The target is a response regulator from Alphaproteobacteria, possibly a single domain of it.

Target sequence: MAKILLVEDDPRIASFVTRGLKAEGHMLDIAGNGQTAMAMMRKADYPLVILDRMLPDFDGVTVCRQMRSENITARVLMLTARDA

Starting nanobody (VHH), numbered sequentially along the chain: QVQLVESGGGLVQAGDSLTLSCAASGRTFSLYTMGWFRQHPGKEREFVASIAWVGEETYYADSVKGRFTISRDDVKNMVYLQMNSLKPEDTAVYYCAASRSYPSRPSAEFFDYWGQGTQVTVSS

Backbone model:
């Protein structure tokens, strides 16, 4: 069974994204920081990871590089909604 | 920072019911996944139940499913574990835990904050 991983530390943003994706029939796990996201990806296969650039412990790009170095093949959708 | 205090443990007979409570401090309690873990003597902590902050989805260990119910009261900042049909193998120290993450396969490593534990003893 495949599940989407959302990596997002802001619980209001996480709730909004989760409700939208559940309305489309998707199931999600949520990681509140990059370190937890990596731990979850090591224990489960996620076909899609939705990844915020701004995490409390890492830049989201750092998480993506770590995924590659560990041969984690999930597709990554980067959330980049930043104030300019 | 979240501080967690468990209560409601004690000695009961097999087949009895018991409710554990966990008081959480902090204005953002409603933004945490809450969970119960237990530790049998000489064993590692094991997952019992969790309840998400999003949609209040619940997960249970197979060993307690159908007997235990987790719930939360975000107004009172309380988490409850209703334990029915207790068995001697439910004897353990029960811990309340909190996480900003929502794993569908909960384990202790995904929880950031822990209470001191409350002893539950079920005699035959």
């Amino acid at each position: 069974m495949a599940k989407i991983l959302l990596v997002e530390d802001d619980p209001r943003i996480a709730s909004f994204v989760t409700r939208g994706l559940k309305a489309e029939g998707h199931m999600l796990d949520i990681a509140g920081n990059g370190q937890t996201a990596m731990a979850m990806m090591r224990k489960a296969d996620y076909p899609l990871v939705i990844l915020d650039r701004m995490l409390p412990d890492f830049d989201g790009v750092t998480v993506c590089r770590q995924m590659r170095s560990e041969n984690i093949t999930a597709r990554v959708l980067m959330l980049t909604a930043r104030d300019a | 920072q979240v501080q967690l205090v468990e209560s409601g443990g004690g000695l009961v007979q097999a087949g009895d019911s018991l409710t554990l409570s966990c008081a959480a401090s902090g204005r953002t309690f409603s933004l945490y996944t809450m969970g119960w873990f237990r530790q049998h003597p000489g064993k590692e902590r094991e997952f019992v139940a969790s309840i998400a902050w999003v949609g209040e989805e619940t997960y249970y260990a197979d060993s307690v499913k159908g007997r235990f119910t987790i719930s939360r009261d975000d107004v009172k900042n309380m988490v409850y574990l209703q334990m029915n049909s207790l068995k001697p193998e439910d004897t353990a120290v029960y811990y309340c835990a909190a996480s900003r993450s929502y794993p569908s396969r909960p384990s202790a490593e995904f929880f950031d904050y822990w209470g001191q534990g409350t002893q539950v003893t079920v005699s035959s």

All structures and binding outcomes here are a computer model's predictions, not measurements.

The first design made the substitution R100S in the binder's CDR3. The starting nanobody had no reliable pose on the target, so Arg100 had no contacts to assign. The change was expected to hurt binding. The variant was not reliably placed either, leaving no structural explanation, and the start remained the working design.

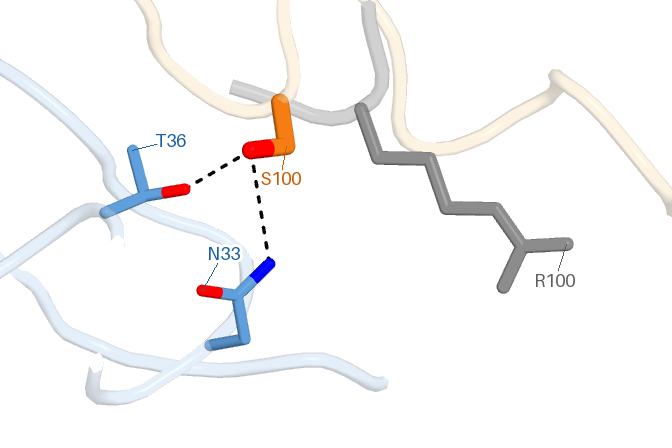
R100S near target Asn33 and Thr36, with the old side chain in gray, the new one in orange and target residues in blue. Only one of the repeated predictions is pictured each time, with dashes for its possible hydrogen bonds; the text goes by what most predictions agree on, which may be fewer bonds.

S101F+Y102F changed the next two CDR3 residues, whose partners were likewise unknown. By the model, this design was less likely to bind than the start. It removed two hydroxyl groups and added a ring, but with no dependable pose the loss could not be traced to either substitution. Both were dropped.

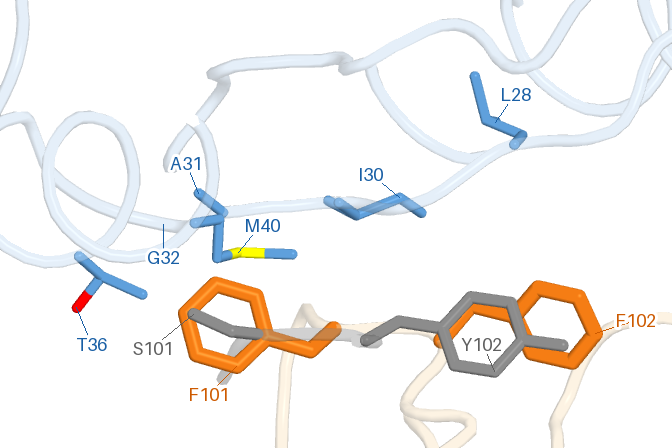
S101F+Y102F with target Leu28, Ile30, Ala31, Gly32, Thr36 and Met40.

L31T+W53F altered Leu31 in CDR1 and Trp53 in CDR2, neither of which had established contacts. The pair was predicted to be advantageous and entered the working design. A well-defined complex now appeared, with binder Thr31 against target Pro11 and Phe53 against target Pro11, Ala14 and Ile30. Smaller side chains may have fitted this nonpolar patch more easily, although their separate contributions were unknown.

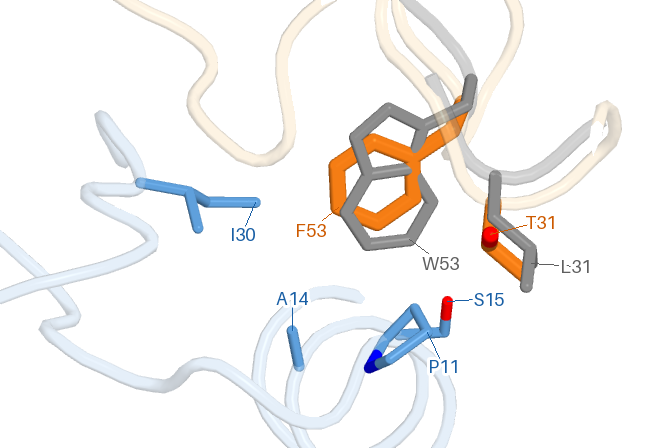
L31T+W53F with target Pro11, Ala14, Ser15 and Ile30.

G55D replaced a CDR2 glycine that had no consistent contact with the target. The substitution was expected to help, and it was kept. Asp55 only grazed target Lys22, while binder Phe53 lost its contact with Ile30. A negative charge near the lysine plausibly accounted for the gain, even without a close pairing.

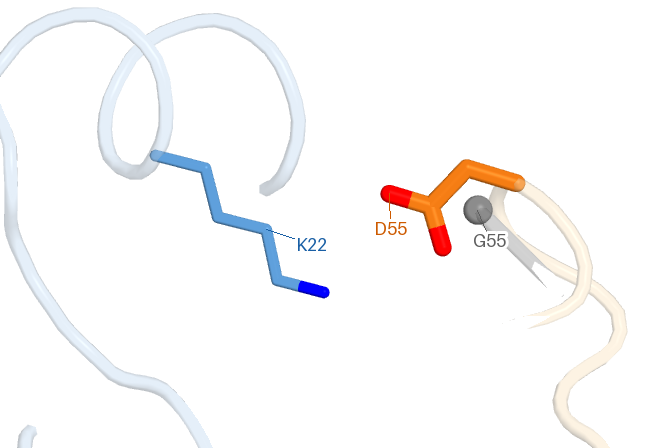
G55D with target Lys22.

S104E changed a CDR3 serine that hydrogen-bonded to target Lys3 and Asp29, with its backbone also bonding to Asp29. The prediction was that this would be severely damaging. The model could no longer place the binder with confidence. Glutamate might have paired with Lys3, but it probably brought a repelling charge close to Asp29 while removing a well-placed hydroxyl. Ser104 stayed.

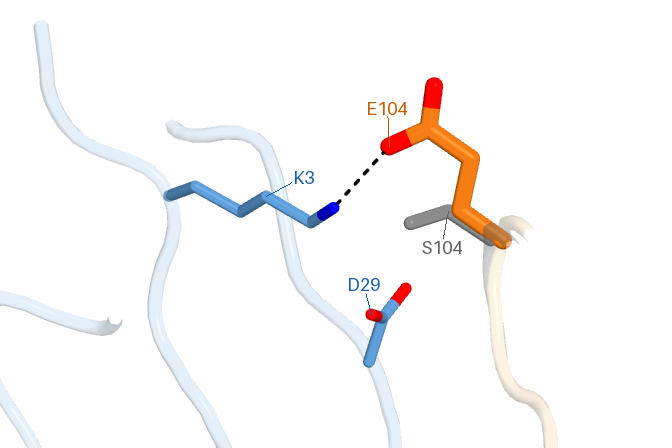
S104E with target Lys3 and Asp29.

P103F+S104M replaced that serine together with binder Pro103, which rested on target Met40. This design was far less likely to bind, by the model, and was set aside. Again there was no reliable pose. Methionine could not reproduce the serine's side-chain hydrogen bonds, and exchanging proline for a bulky ring may have disturbed the loop, so either could have been responsible.

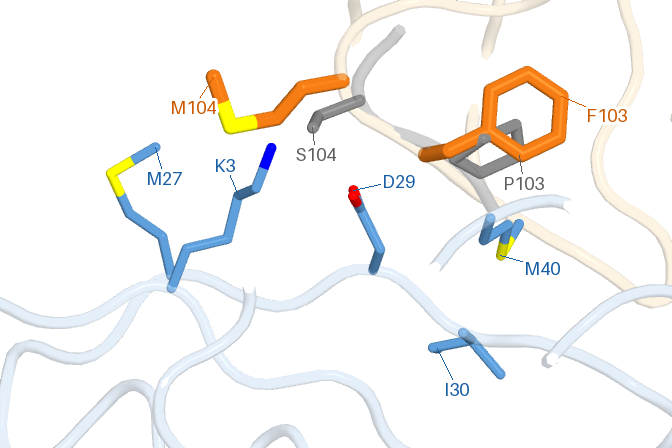
P103F+S104M with target Lys3, Met27, Asp29, Ile30 and Met40.

D55Y+F110M involved Asp55, at the edge of target Lys22, and CDR3's Phe110, which lay against target Ala39 and Met40. Together they were expected to hurt, and neither was kept. Tyr55 leaned on Lys22, and Met110 extended its contacts to target Thr36 and Lys43. However, binder Glu109 lost its salt bridge to Lys43 and settled against Ala39, and Phe53 left Ala14. The added packing apparently did not repay the lost charge interactions.

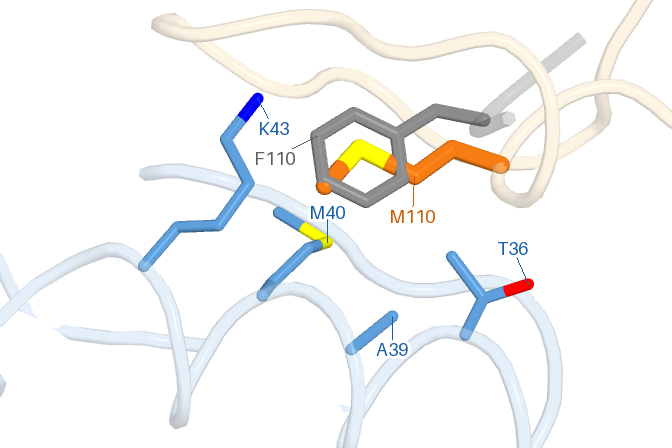
F110M with target Thr36, Ala39, Met40 and Lys43.

S101F was then tried alone. In the working design, Ser101 sat against target Ala31 and hydrogen-bonded to the backbone of Gly32. The model predicted heavy damage to binding, and no trustworthy pose survived. A serine so close to the target's backbone probably occupied a space too tight for a phenyl ring, which also could not supply the hydrogen bond. The serine was retained.

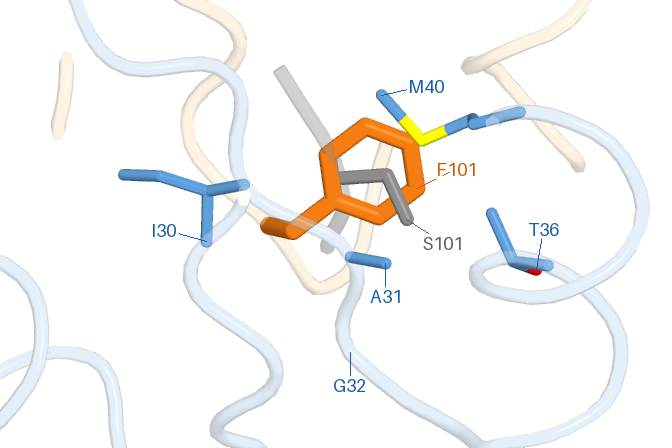
S101F with target Ile30, Ala31, Gly32, Thr36 and Met40.

E57D+S104T made two conservative substitutions, at CDR2's Glu57, which formed a salt bridge with target Lys22, and at Ser104, the partner of target Lys3 and Asp29. The design came out less likely to bind in the model and was discarded. Yet Asp57 kept the salt bridge, and Thr104 kept the hydrogen bonds while adding packing against Asp29. The contacts did not explain the decline.

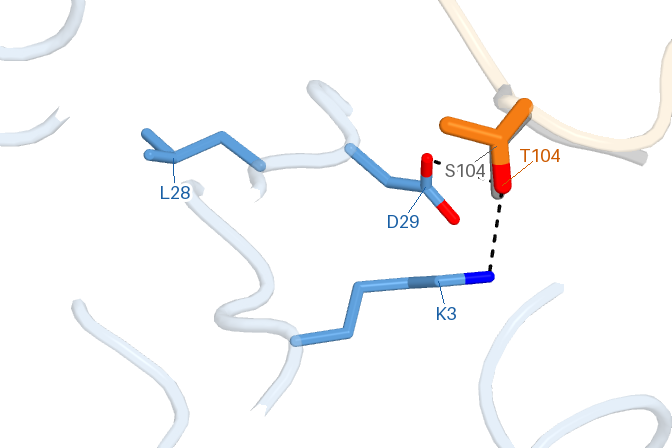
S104T with target Lys3, Leu28 and Asp29.

V54S+F110M changed CDR2's Val54, which touched Ser15 and Thr18 on a target helix, along with Phe110 beside target Ala39 and Met40. This combination was predicted to be damaging and was not adopted. Ser54 made no lasting contact, and Phe53 lost Ala14. Met110 again spread to Thr36 and Lys43, with Glu109 touching Ala39. Lost packing at position 54 was a plausible cause, but F110M had now appeared in two poorer designs and could have contributed.

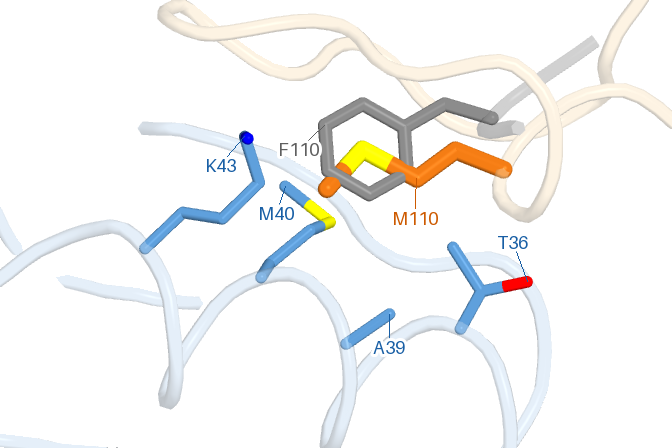
F110M with target Thr36, Ala39, Met40 and Lys43.

P103T+S104F returned to the proline on target Met40 and the serine bonded to target Lys3 and Asp29. Binding was expected to suffer, so the working design stood. Thr103 still touched Met40 and both packed against and hydrogen-bonded to Asp29, while binder Phe110 gained Thr36. Phe104 reached target Met27 and preserved the backbone bond to Asp29, but lost the side-chain bonds. A large residue could therefore be accommodated at 104, suggesting that the cost lay in the missing hydroxyl or the proline's lost rigidity.

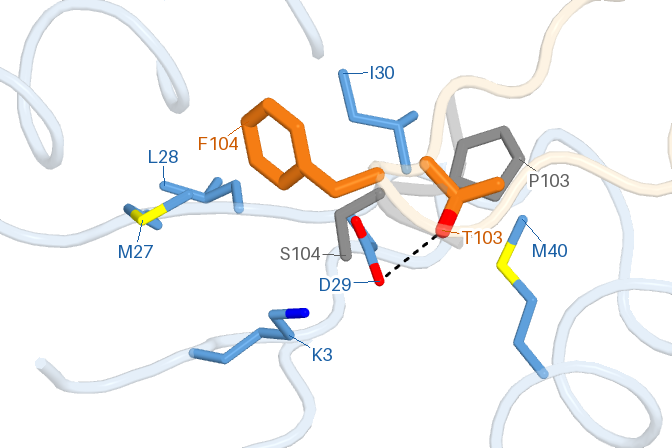
P103T+S104F with target Lys3, Met27, Leu28, Asp29, Ile30 and Met40.

T33N+V54I paired a substitution at CDR1's Thr33, which had no regular target contact, with one at Val54, on target Ser15 and Thr18. The model predicted a large advantage, and this became the working design. Binder Asn33 remained out of steady contact, whereas Ile54 covered target Ala14, Ser15, Thr18 and Arg19. Binder Phe53 gave up Ala14, and Tyr102 stopped packing against Ile30. Isoleucine's extra carbon probably filled the helix surface better, though an indirect effect of Asn33 could not be excluded.

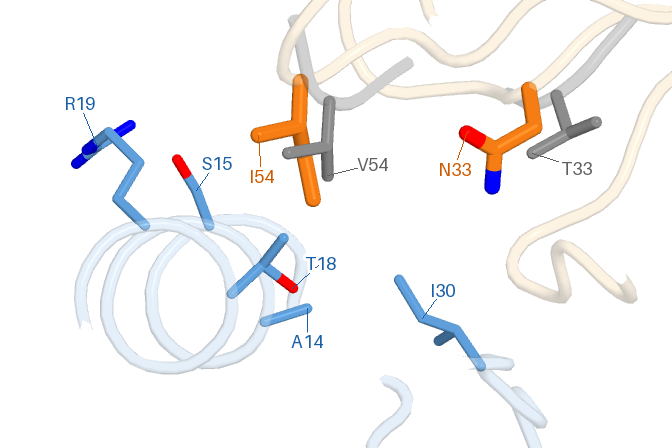
T33N+V54I with target Ala14, Ser15, Thr18, Arg19 and Ile30.

F53K+F110L replaced two binder rings, Phe53 on target Pro11 and Phe110, which by now spanned target Thr36, Ala39 and Met40. These substitutions were expected to hurt badly and were rejected. Lys53 found no stable partner, and Leu110 reached only Met40. Binder Ser107 gained a hydrogen bond to target Lys43, but that seemed too little to offset the loss of nonpolar packing at two sites.

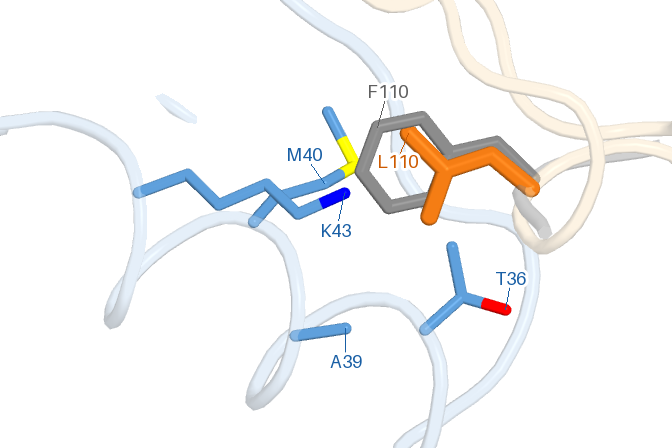
F110L with target Thr36, Ala39, Met40 and Lys43.

R105E reversed the charge of a CDR3 arginine that just brushed target Lys43 and Ala44. It was predicted to be tolerated, with binding essentially unchanged, and the working design kept Arg105. Glu105 made no consistent target contact. The position was probably too peripheral for either charge to matter much.

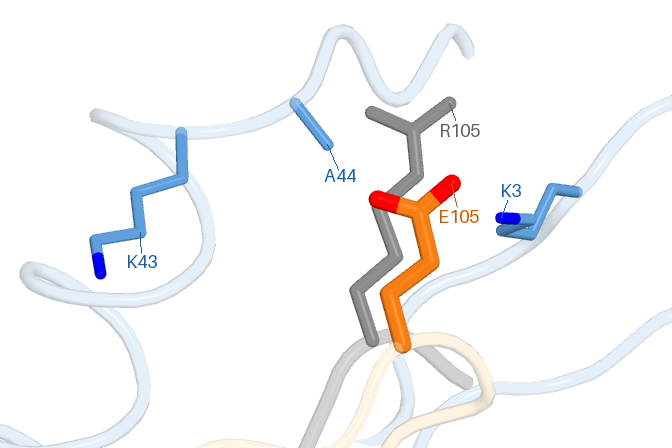
R105E with target Lys3, Lys43 and Ala44.

E57W+S104Q altered Glu57, salt-bridged to target Lys22, and Ser104, hydrogen-bonded to target Lys3 and Asp29. The model made this design less likely to bind, and it was not carried forward. Trp57 merely lay against Lys22, and Gln104 retained only the backbone bond to Asp29. Glutamine, although polar, was perhaps too long to stand in for serine, but the lost salt bridge could equally have mattered.

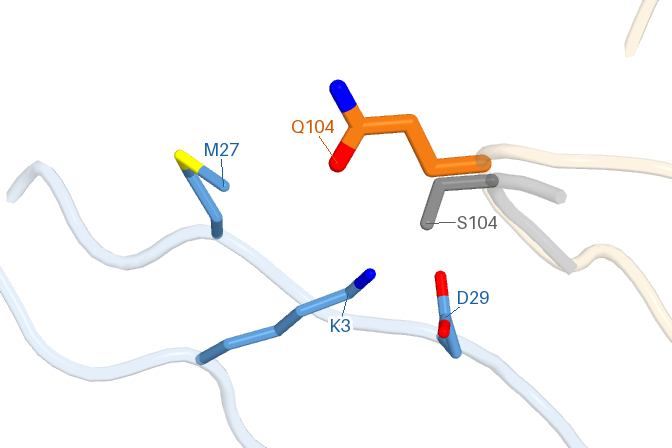
S104Q with target Lys3, Met27 and Asp29.

S101N+P103L changed Ser101, which contacted target Ala31 and the Gly32 backbone, and Pro103, on target Met40. A steep fall in binding was predicted, and both original residues stayed. Asn101 kept the bond to Gly32 but packed against Met40 instead of Ala31. Leu103 touched Asp29 and Met40, and binder Tyr102 regained packing with Ile30, while Ser104 lost a hydrogen bond to Asp29. The larger side chains may have shifted a closely fitted loop.

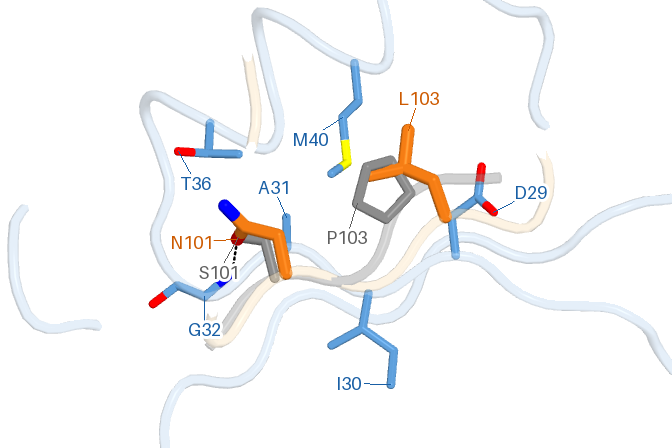
S101N+P103L with target Asp29, Ile30, Ala31, Gly32, Thr36 and Met40.

R100Q+F110T replaced binder Arg100, which lay against target Pro11, and Phe110, on target Thr36, Ala39 and Met40. The pair was predicted to be highly damaging and was dropped. No reliable pose remained. Threonine was probably too small to cover the phenylalanine's patch, although the shortened, uncharged side chain at 100 may have shared the blame.

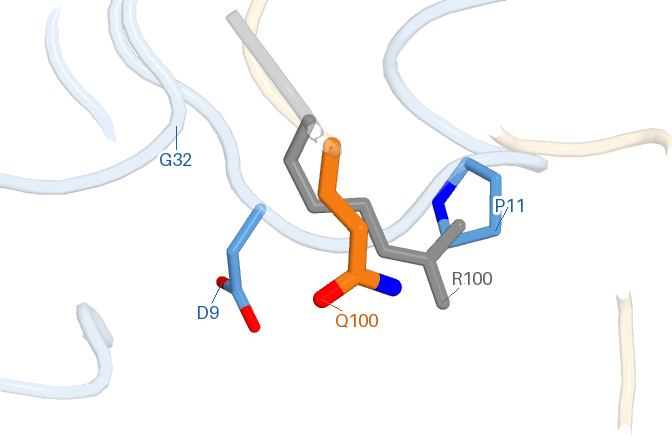
R100Q, with the variant laid onto the working design's pose, near target Asp9, Pro11 and Gly32.

The best design overall carried L31T+T33N+W53F+V54I+G55D. By the model, it was far more likely to bind than the start, and its interface was predicted with confidence.

Final sequence: QVQLVESGGGLVQAGDSLTLSCAASGRTFSTYNMGWFRQHPGKEREFVASIAFIDEETYYADSVKGRFTISRDDVKNMVYLQMNSLKPEDTAVYYCAASRSYPSRPSAEFFDYWGQGTQVTVSS

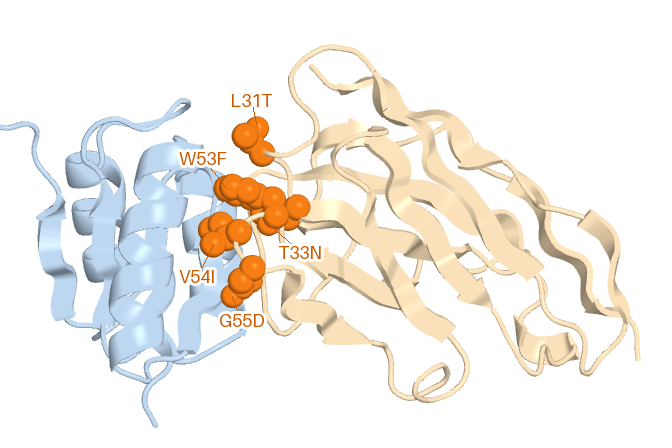
The whole final complex, with the target in pale blue, the binder in pale orange and side chains that differ from the start as orange spheres.

Against this target, the predictions favored nonpolar packing on the helices, flanked by acidic residues. Binder Thr31, Phe53 and Arg100 gathered around target Pro11, and the branched, hydrophobic Ile54 covered target Ala14, Ser15, Thr18 and Arg19. On another helix, the broad ring of Phe110 covered target Thr36, Ala39 and Met40, with Pro103 also on Met40. In the final model, binder Asp55 and Glu57 both formed salt bridges with target Lys22, as Glu109 did with Lys43.

Along the target's strand, the predictions favored small, precisely placed hydrogen-bonding residues in CDR3. Binder Ser101 bonded to the backbone of target Gly32, Tyr102 paired backbone to backbone with Ile30, and Ser104 bonded to Lys3 and Asp29. The clearest things to avoid, each tested alone, were a bulky ring at 101 and glutamate at 104. With less certainty, because they came in pairs, the predictions also disfavored replacing Pro103, Phe110 or Arg100, putting polar residues at 53 or 54, and trading the acids at 55 and 57 for aromatic rings. Extra contacts alone were not expected to help, especially when a salt bridge or hydrogen bond was lost along the way.